# Nanobody substitutions against a Thermodesulfobacteriota sulfurtransferase

Target sulfurtransferase sequence: MISHYLELNGKRYLLSDNYQLLDLTSWDFQIRDYIARQLNLKLSDDHVKVIELIRRSYEQREKHPFVRVVTADMAREMGPEKGTMRYFYGLFPKGIHQAFQLAGLPMQGFCF

Starting nanobody, numbered sequentially along the chain: EVQLVESGGGLVQAGGSLRLSCVASGITLRDHNLAWYRQPPGNERDWVATIFDDFTIYADSVKGRFTVSRDNAKNTLYLQMNSLEPEDTATYYCWDDDTNIWGQGTLVTVSS

Predicted starting complex, target first:
């Protein structure tokens, strides 16, 4: 794995060459927004809400939430019209792992 | 206990077709959110396609060429791949979001 440091406003972040955050304790809105730009994804308020839902879910359970858990949380906090698989994939067209990357969650299943 | 087993990978000429299968055991896939991912050699795992209920979503790079489907009676997820390109070379994984279970992967090599 190739990695590099990035500095934003005096804070350093360790990233992979595919823009995966490698020191998960450093996550904040600055690195979130930087990663979104690298992925050509413009974050709306709803993107930010879903990213925060995912982070809370991970912090509570120490495991990556399933998409159905995320959409259930979206329904509760954003309303049932937005708590759907269709709306989720509209926000994150590359799937749940795109959302995990933006949320600064650790990589799943890359170490076999 | 619970397993997903992919098959159908192999070597194919550019422009060719392959059909991948993912057979589940120990669980019933009916009503699950199911997906295909792929990992090109030396790269990160990328989302390919998702199926839930009657709805399917595809990555832009495969839209129009790949079709995801399932047969609930056979407890099997399928990926039909047409018009294959060398860039489609990867290990393909099925994933069940509801259980967070991955298959072992099946290698697809597309030669020019």
């Amino acid at each position: 794995m190739i990695s590099h440091y990035l500095e934003l406003n005096g804070k350093r972040y360790l990233l992979s060459d595919n823009y995966q955050l490698l020191d998960l304790t450093s996550w904040d809105f600055q690195i979130r927004d930087y990663i979104a730009r690298q992925l050509n994804l413009k974050l709306s308020d709803d993107h930010v809400k879903v990213i925060e839902l995912i982070r809370r879910s991970y912090e509570q359970r120490e495991k990556h939430p399933f998409v159905r858990v995320v959409t259930a949380d979206m329904a509760r906090e954003m309303g049932p019209e937005k708590g759907t698989m269709r709306y989720f994939y509209g926000l994150f067209p590359k799937g749940i792992h795109q959302a995990f990357q933006l949320a600064g969650l650790p990589m799943q299943g890359f170490c076999f | 206990e619970v397993q997903l087993v992919e098959s159908g990978g192999g070597l194919v000429q550019a422009g060719g077709s392959l059909r991948l299968s993912c057979v589940a055991s120990g669980i019933t896939l009916r009503d699950h959110n199911l997906a295909w991912y792929r990992q090109p050699p030396g790269n990160e795992r990328d989302w390919v396609a998702t199926i839930f209920d009657d709805f399917t979503i595809y990555a832009d790079s495969v839209k129009g060429r790949f079709t995801v489907s399932r047969d609930n009676a056979k407890n099997t997820l399928y990926l039909q791949m047409n018009s294959l390109e060398p860039e489609d070379t990867a290990t393909y994984y099925c994933w069940d979001d509801d259980t967070n279970i991955w298959g072992q992967g099946t290698l697809v090599t597309v030669s020019s």

All structures and binding changes here are computed from modelled interfaces, not measured.

## Mutant 1

What follows from changing the nanobody's Phe52 to Ile in CDR2 and Asp98 to Phe in CDR3?

Result: The mutant is a poorer predicted binder than the starting design, which remains the incumbent. One substitution removes an aromatic ring and the other replaces a charge with one. Neither design has a reliably modelled position on the target, so contacts cannot explain the difference.

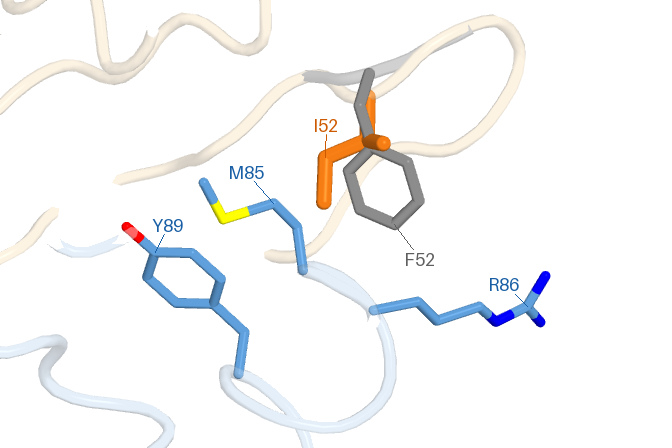
Phe52 to Ile near target Met85, Arg86 and Tyr89, with the old side chain in gray, the new one in orange and target residues in blue. Only one of the repeated predictions is pictured each time, with dashes for its possible hydrogen bonds; the description keeps to bonds found in a majority of the models.

## Mutant 2

How does Phe52 to Met, alone in CDR2, compare with the incumbent?

Result: Predicted binding is essentially unchanged, and the incumbent stays. Methionine keeps the position hydrophobic while adding flexibility, but the placement remains uncertain.

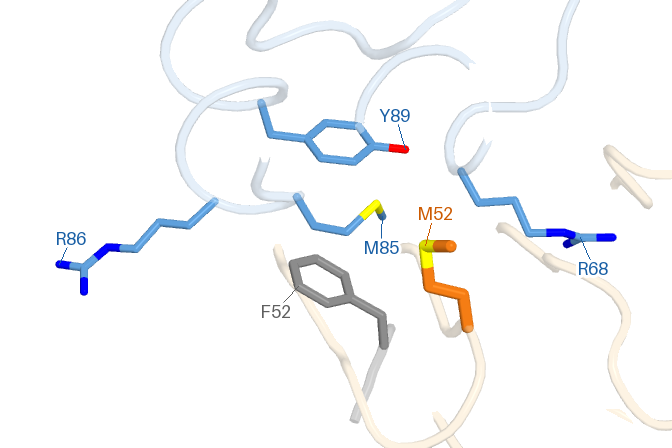
Phe52 to Met with target Arg68, Met85, Arg86 and Tyr89.

## Mutant 3

What happens with Phe55 to Gln in CDR2 and Asp97 to Tyr in CDR3?

Result: The pair is predicted to diminish binding and is dropped. One site turns polar and the other trades its charge for bulk, with no dependable contacts to show which matters.

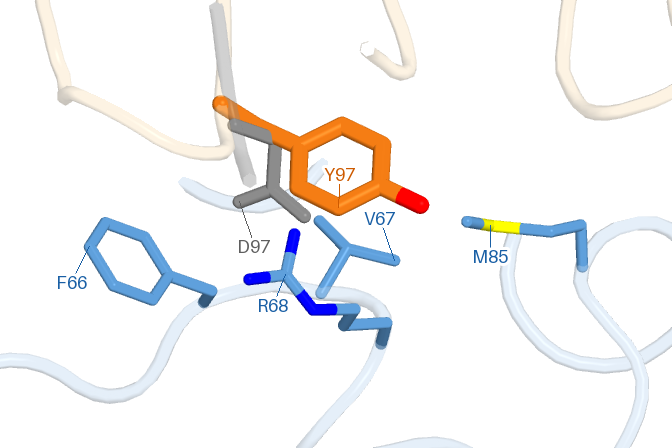
Asp97 to Tyr with target Phe66, Val67, Arg68 and Met85.

## Mutant 4

What does Asn100 to Thr do in CDR3?

Result: It makes a poorer predicted binder, so Asn100 stays. Both side chains are small and polar, and the unresolved docking leaves the loss unexplained.

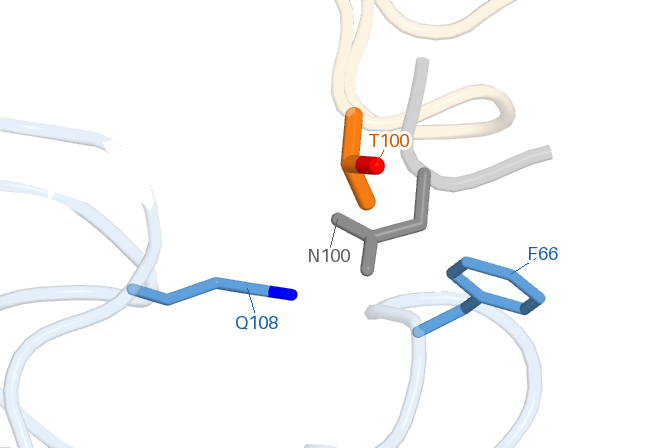
Asn100 to Thr with target Phe66 and Gln108.

## Mutant 5

How does CDR1 respond to Asp31 to Tyr and Asn33 to Lys?

Result: These substitutions are predicted to diminish binding, and neither is kept. The loop becomes bulkier and more positive, but there is still no trustworthy interface to interpret.

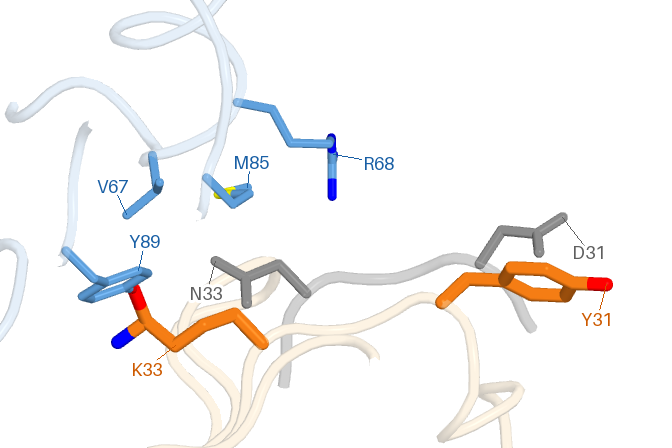
Asp31 to Tyr and Asn33 to Lys with target Val67, Arg68, Met85 and Tyr89.

## Mutant 6

What is the effect of Asp98 to Gly with Asn100 to Glu, both in CDR3?

Result: The mutant is a poorer predicted binder and is set aside. The negative charge moves along the loop and glycine loosens the backbone, without producing a definite binding mode.

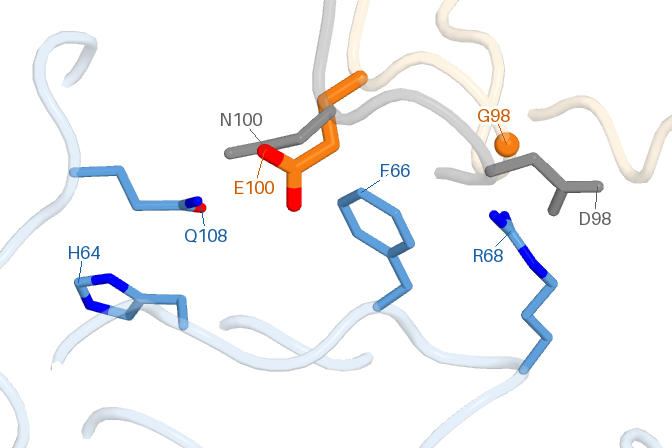
Asp98 to Gly and Asn100 to Glu with target His64, Phe66, Arg68 and Gln108.

## Mutant 7

How do Phe52 to Arg and Ile57 to Tyr fare in CDR2?

Result: Together they are predicted to diminish binding, leaving the starting design as incumbent. Two nonpolar side chains gain a charge and a hydroxyl respectively, but the placement is too doubtful to suggest a cause.

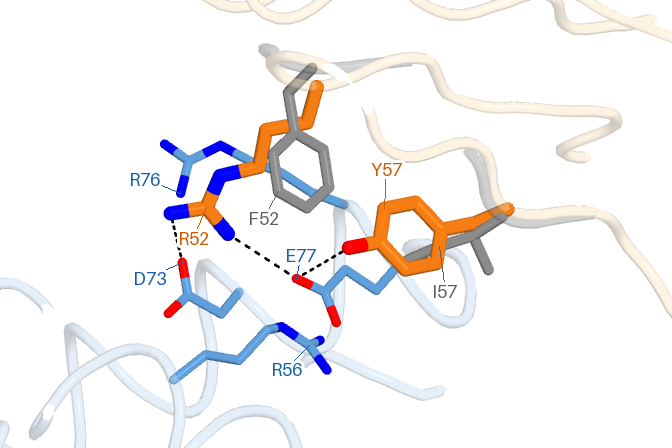
Phe52 to Arg and Ile57 to Tyr with target Arg56, Asp73, Arg76 and Glu77.

## Mutant 8

What comes of Asn100 to Leu in CDR3?

Result: This substitution is predicted to boost binding greatly, and the mutant becomes the incumbent. The nanobody now takes a well-defined position, with Leu100 resting against the target's Phe100 and Phe110. These rings probably favor a sizeable nonpolar partner, which asparagine, threonine and glutamate do not offer.

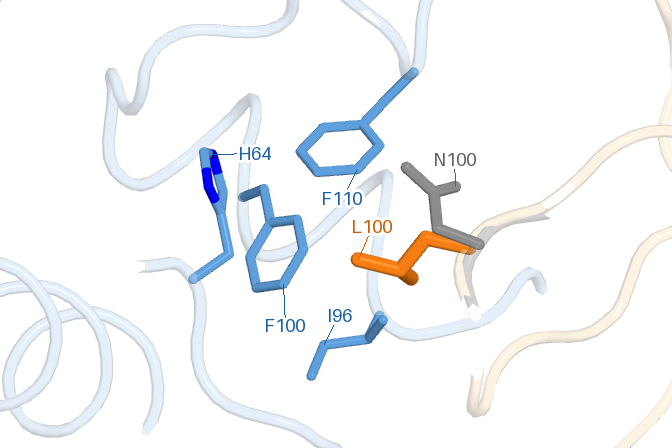
Asn100 to Leu with target His64, Ile96, Phe100 and Phe110.

## Mutant 9

How does CDR3 take Asp97 to Ser and Leu100 to Ile?

Result: The mutant is a much poorer predicted binder and is discarded. In the incumbent, Asp97 lies against target Val67, Gly95 and Ile96, and hydrogen-bonds to Tyr89 and the Ile96 backbone. The mutant has no reliable pose. Serine may be too short for those bonds, or isoleucine's branching may fit the target's phenylalanines badly.

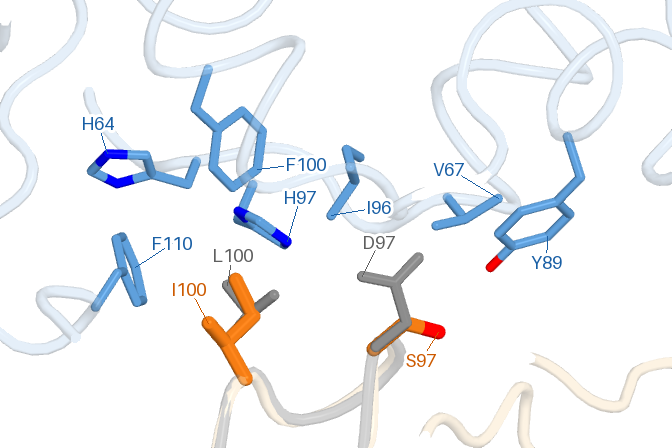
Asp97 to Ser and Leu100 to Ile with target Val67, Tyr89, Ile96, Phe100 and Phe110.

## Mutant 10

What about Asp97 to Arg and Leu100 to Met at the same CDR3 sites?

Result: The combination is predicted to diminish binding sharply, so the incumbent stands. The defined interface disappears. Methionine preserves leucine's nonpolar character, whereas arginine replaces a compact hydrogen-bond acceptor with a long, positive donor. Arginine is therefore the likelier cause, though it is not tested alone.

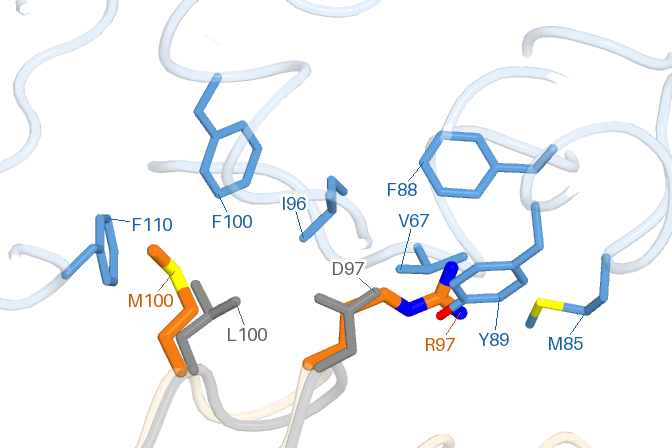
Asp97 to Arg and Leu100 to Met with target Val67, Tyr89, Ile96, Phe100 and Phe110.

## Mutant 11

What results from Phe52 to Ile in CDR2 plus Asp97 to Ile in CDR3?

Result: This is a far poorer predicted binder, and it is not kept. The incumbent's Phe52 leans on target Met85, Arg86 and Tyr89, but the mutant cannot be placed with confidence. Isoleucine offers less surface at position 52 and none of aspartate's side-chain hydrogen bonds at 97; either could contribute.

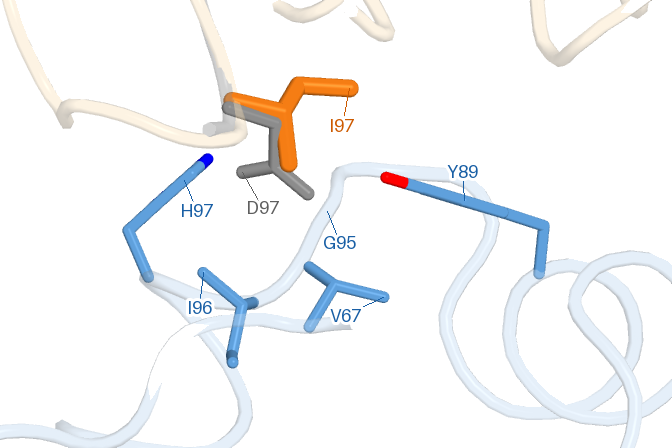
Asp97 to Ile with target Val67, Tyr89, Gly95, Ile96 and His97.

## Mutant 12

What is the outcome of Phe55 to Trp in CDR2 and Leu100 to Trp in CDR3?

Result: The mutant is a much better predicted binder and takes over as incumbent. Trp55 meets target Arg86 just as phenylalanine did. Trp100 keeps the target's Phe100 and Phe110 and also reaches His64, Pro65, Phe66 and Ile96. Fuller coverage of this largely nonpolar patch plausibly explains the gain, although the substitutions are not separated.

Elsewhere, the nanobody's Trp95 picks up target Phe112, while its Asp98 loses a salt bridge to target Arg68.

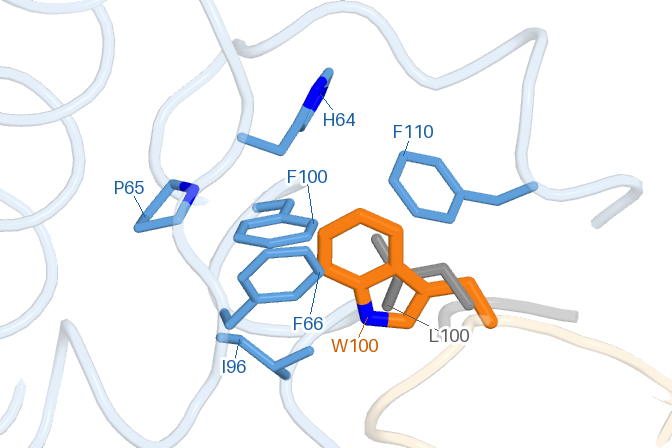
Leu100 to Trp with target His64, Pro65, Phe66, Ile96, Phe100 and Phe110.

## Mutant 13

How do Phe52 to Tyr in CDR2 and Asp97 to Gln in CDR3 compare?

Result: They are predicted to diminish binding greatly, and both are rejected. The nanobody shifts, and Tyr52 keeps target Met85 but loses Arg86 and Tyr89. Gln97 still hydrogen-bonds to Tyr89, yet gives up Gly95 and Ile96, including the backbone bond. The nanobody's Trp100 also leaves target Pro65 and Ile96. Glutamine may be too long for aspartate's niche, though tyrosine's hydroxyl could also drive the shift.

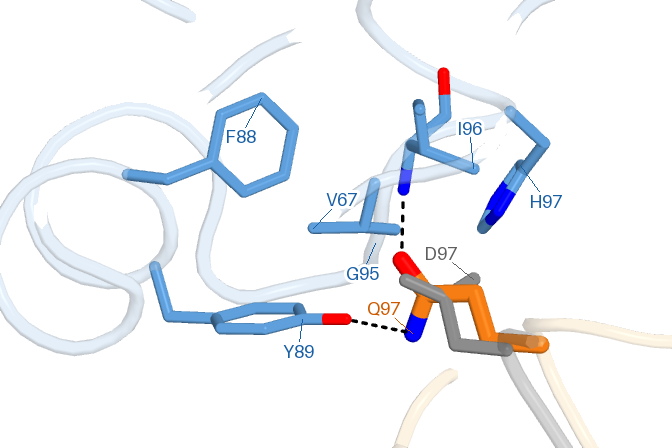
Asp97 to Gln with target Val67, Tyr89, Gly95, Ile96 and His97.

## Mutant 14

What happens when Trp95 to Asn accompanies Asp97 to Gln in CDR3?

Result: A far poorer predicted binder emerges, with no settled pose, and the incumbent remains. Trp95 covers target His97 and Phe112 in the incumbent, a surface asparagine is probably too small to span. Gln97 also appears in the previous mutant, so the loss cannot be pinned on position 95.

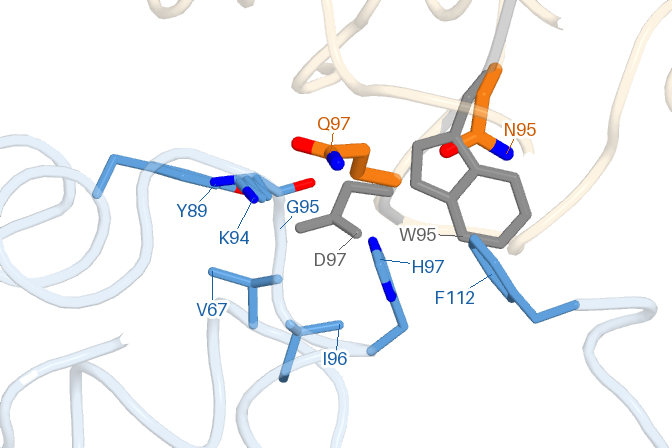
Trp95 to Asn and Asp97 to Gln with target Tyr89, Ile96, His97 and Phe112.

## Mutant 15

What do Asp31 to Gly in CDR1 and Trp100 to Met in CDR3 bring?

Result: The pair is predicted to boost binding substantially, making this mutant the incumbent. Position 31 has no persistent target contact before or after. Met100 retains target His64, Pro65, Phe66 and Phe100, releases Ile96 and Phe110, and adds Gln108.

The nanobody shifts, bringing framework Tyr37 against target His97 and Met107 and letting its Glu44 hydrogen-bond to target Ser16. Hydrogen bonds to target Tyr89 (from Asn33) and the Lys94 backbone (from Tyr37) are lost. Flexible methionine may allow a better overall seating, but glycine could contribute indirectly.

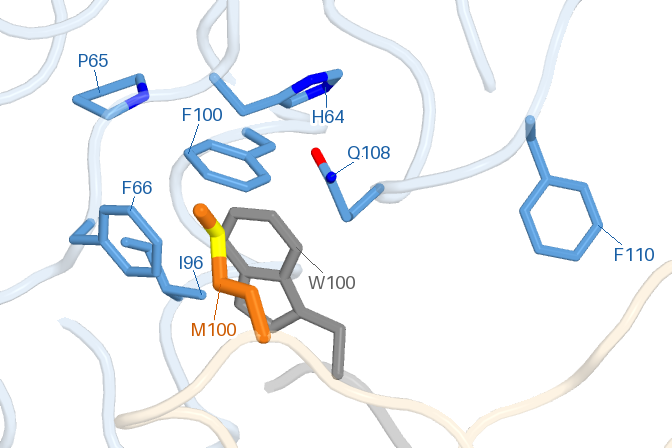
Trp100 to Met with target His64, Pro65, Phe66, Ile96, Phe100, Gln108 and Phe110.

## Mutant 16

What does Trp95 to Arg do on its own in CDR3?

Result: It is predicted to diminish binding severely, so Trp95 stays. The incumbent's indole ring sits against target His97 and Gln108, whereas with arginine the docking becomes uncertain. Along with the asparagine mutant, this suggests the site needs a broad aromatic face.

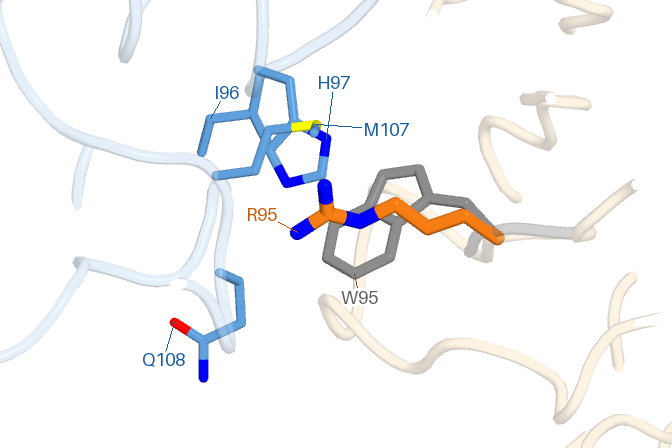
Trp95 to Arg with target Ile96, His97, Met107 and Gln108.

## Mutant 17

How do Asp98 to Trp and Met100 to His fare in CDR3?

Result: The mutant is a much poorer predicted binder and is dropped. Asp98 only grazes target Phe66, Val67, Met85 and Tyr89, while Met100 is well embedded, and the mutant loses that defined arrangement. Tryptophan may crowd the interface, or histidine may be too polar for the patch around target Phe66 and Phe100.

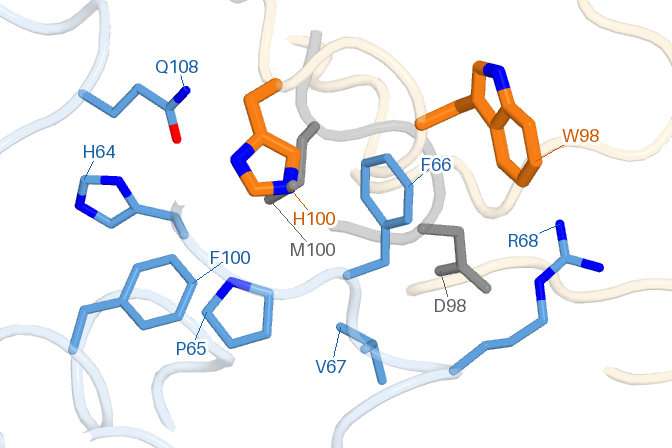
Asp98 to Trp and Met100 to His with target His64, Phe66, Val67, Arg68 and Phe100.

## Mutant 18

What follows from Phe52 to Arg in CDR2 and Thr99 to Asn in CDR3?

Result: The mutant is about as good a predicted binder as the incumbent, which is retained. Arg52 lies against target Tyr89 as phenylalanine did, perhaps because its long chain and flat tip can stand in for a ring. Asn99, like threonine, just brushes target Phe66. The nanobody's Trp55 trades target Tyr89 for Pro93, and its Asp53 loses a salt bridge to target Arg86, at no evident net cost.

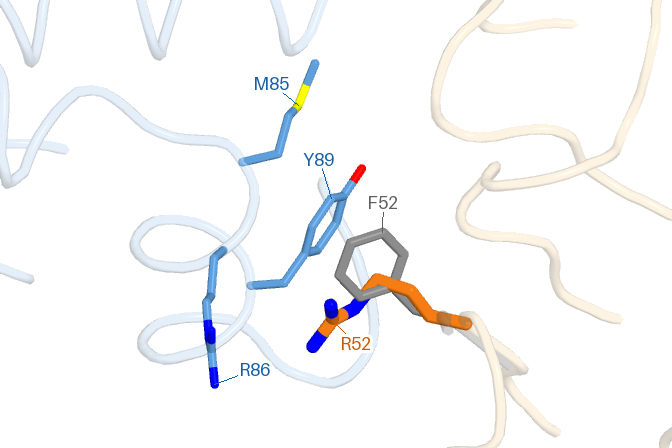
Phe52 to Arg with target Met85, Arg86 and Tyr89.

## Mutant 19

What is the effect of Thr50 to Tyr and Asp53 to Tyr in CDR2?

Result: These substitutions are predicted to diminish binding heavily and are not kept. In the incumbent, Thr50 touches target Lys94 and hydrogen-bonds to its backbone, while Asp53 pairs with target Arg86. The mutant has no credible placement. Since the previous mutant tolerates losing that salt bridge, added bulk at either site or loss of the Thr50 bond seems the likelier explanation.

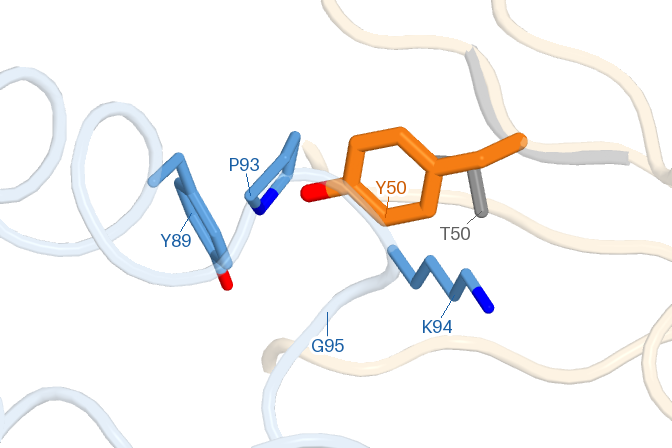
Thr50 to Tyr with target Tyr89, Pro93, Lys94 and Gly95.

## The final design and what the target wants

Mutant 15 is the best design overall and a far better predicted binder than the start. It carries Asp31 to Gly, Phe55 to Trp and Asn100 to Met.

Final sequence: EVQLVESGGGLVQAGGSLRLSCVASGITLRGHNLAWYRQPPGNERDWVATIFDDWTIYADSVKGRFTVSRDNAKNTLYLQMNSLEPEDTATYYCWDDDTMIWGQGTLVTVSS

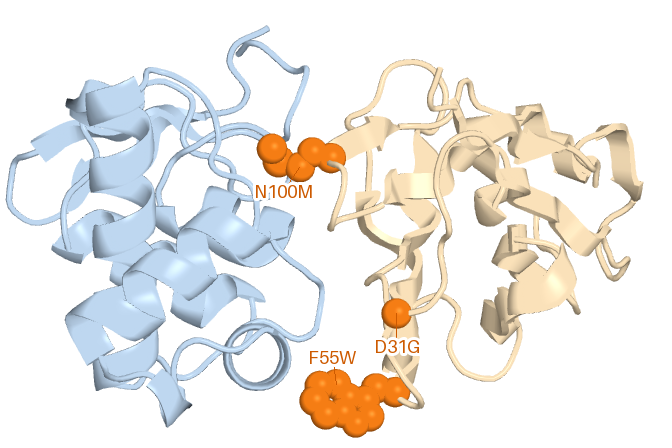
The whole final complex, with the target in pale blue, the nanobody in pale orange and side chains that differ from the start as orange spheres.

The predictions favor a sizeable nonpolar side chain at nanobody position 100, facing target His64, Pro65, Phe66 and Phe100. Leucine, tryptophan and methionine each feature in an improvement, while the threonine, glutamate and histidine mutants fall behind. They also favor Trp95 against target His97 and Gln108, and compact Asp97 accepting hydrogen bonds from target Tyr89 and the Ile96 backbone. Every mutant replacing Asp97 is a poorer predicted binder, although each carries a second substitution.

In CDR2, they support keeping small, polar Thr50 by the target's Lys94 backbone, with Phe52 and Trp55 against Tyr89. Arginine is tolerated at 52 in the final background. The modelled interface also uses the framework: Tyr37, Arg45 and Trp102 meet the target's His97, Met107 and Phe110 region, and Glu44 and Asp46 hydrogen-bond to its Ser16 to Asn18 loop, though none of these is tested by substitution.

The predictions argue against replacing Trp95 or Asp97, making position 100 polar, and placing tyrosines at both 50 and 53.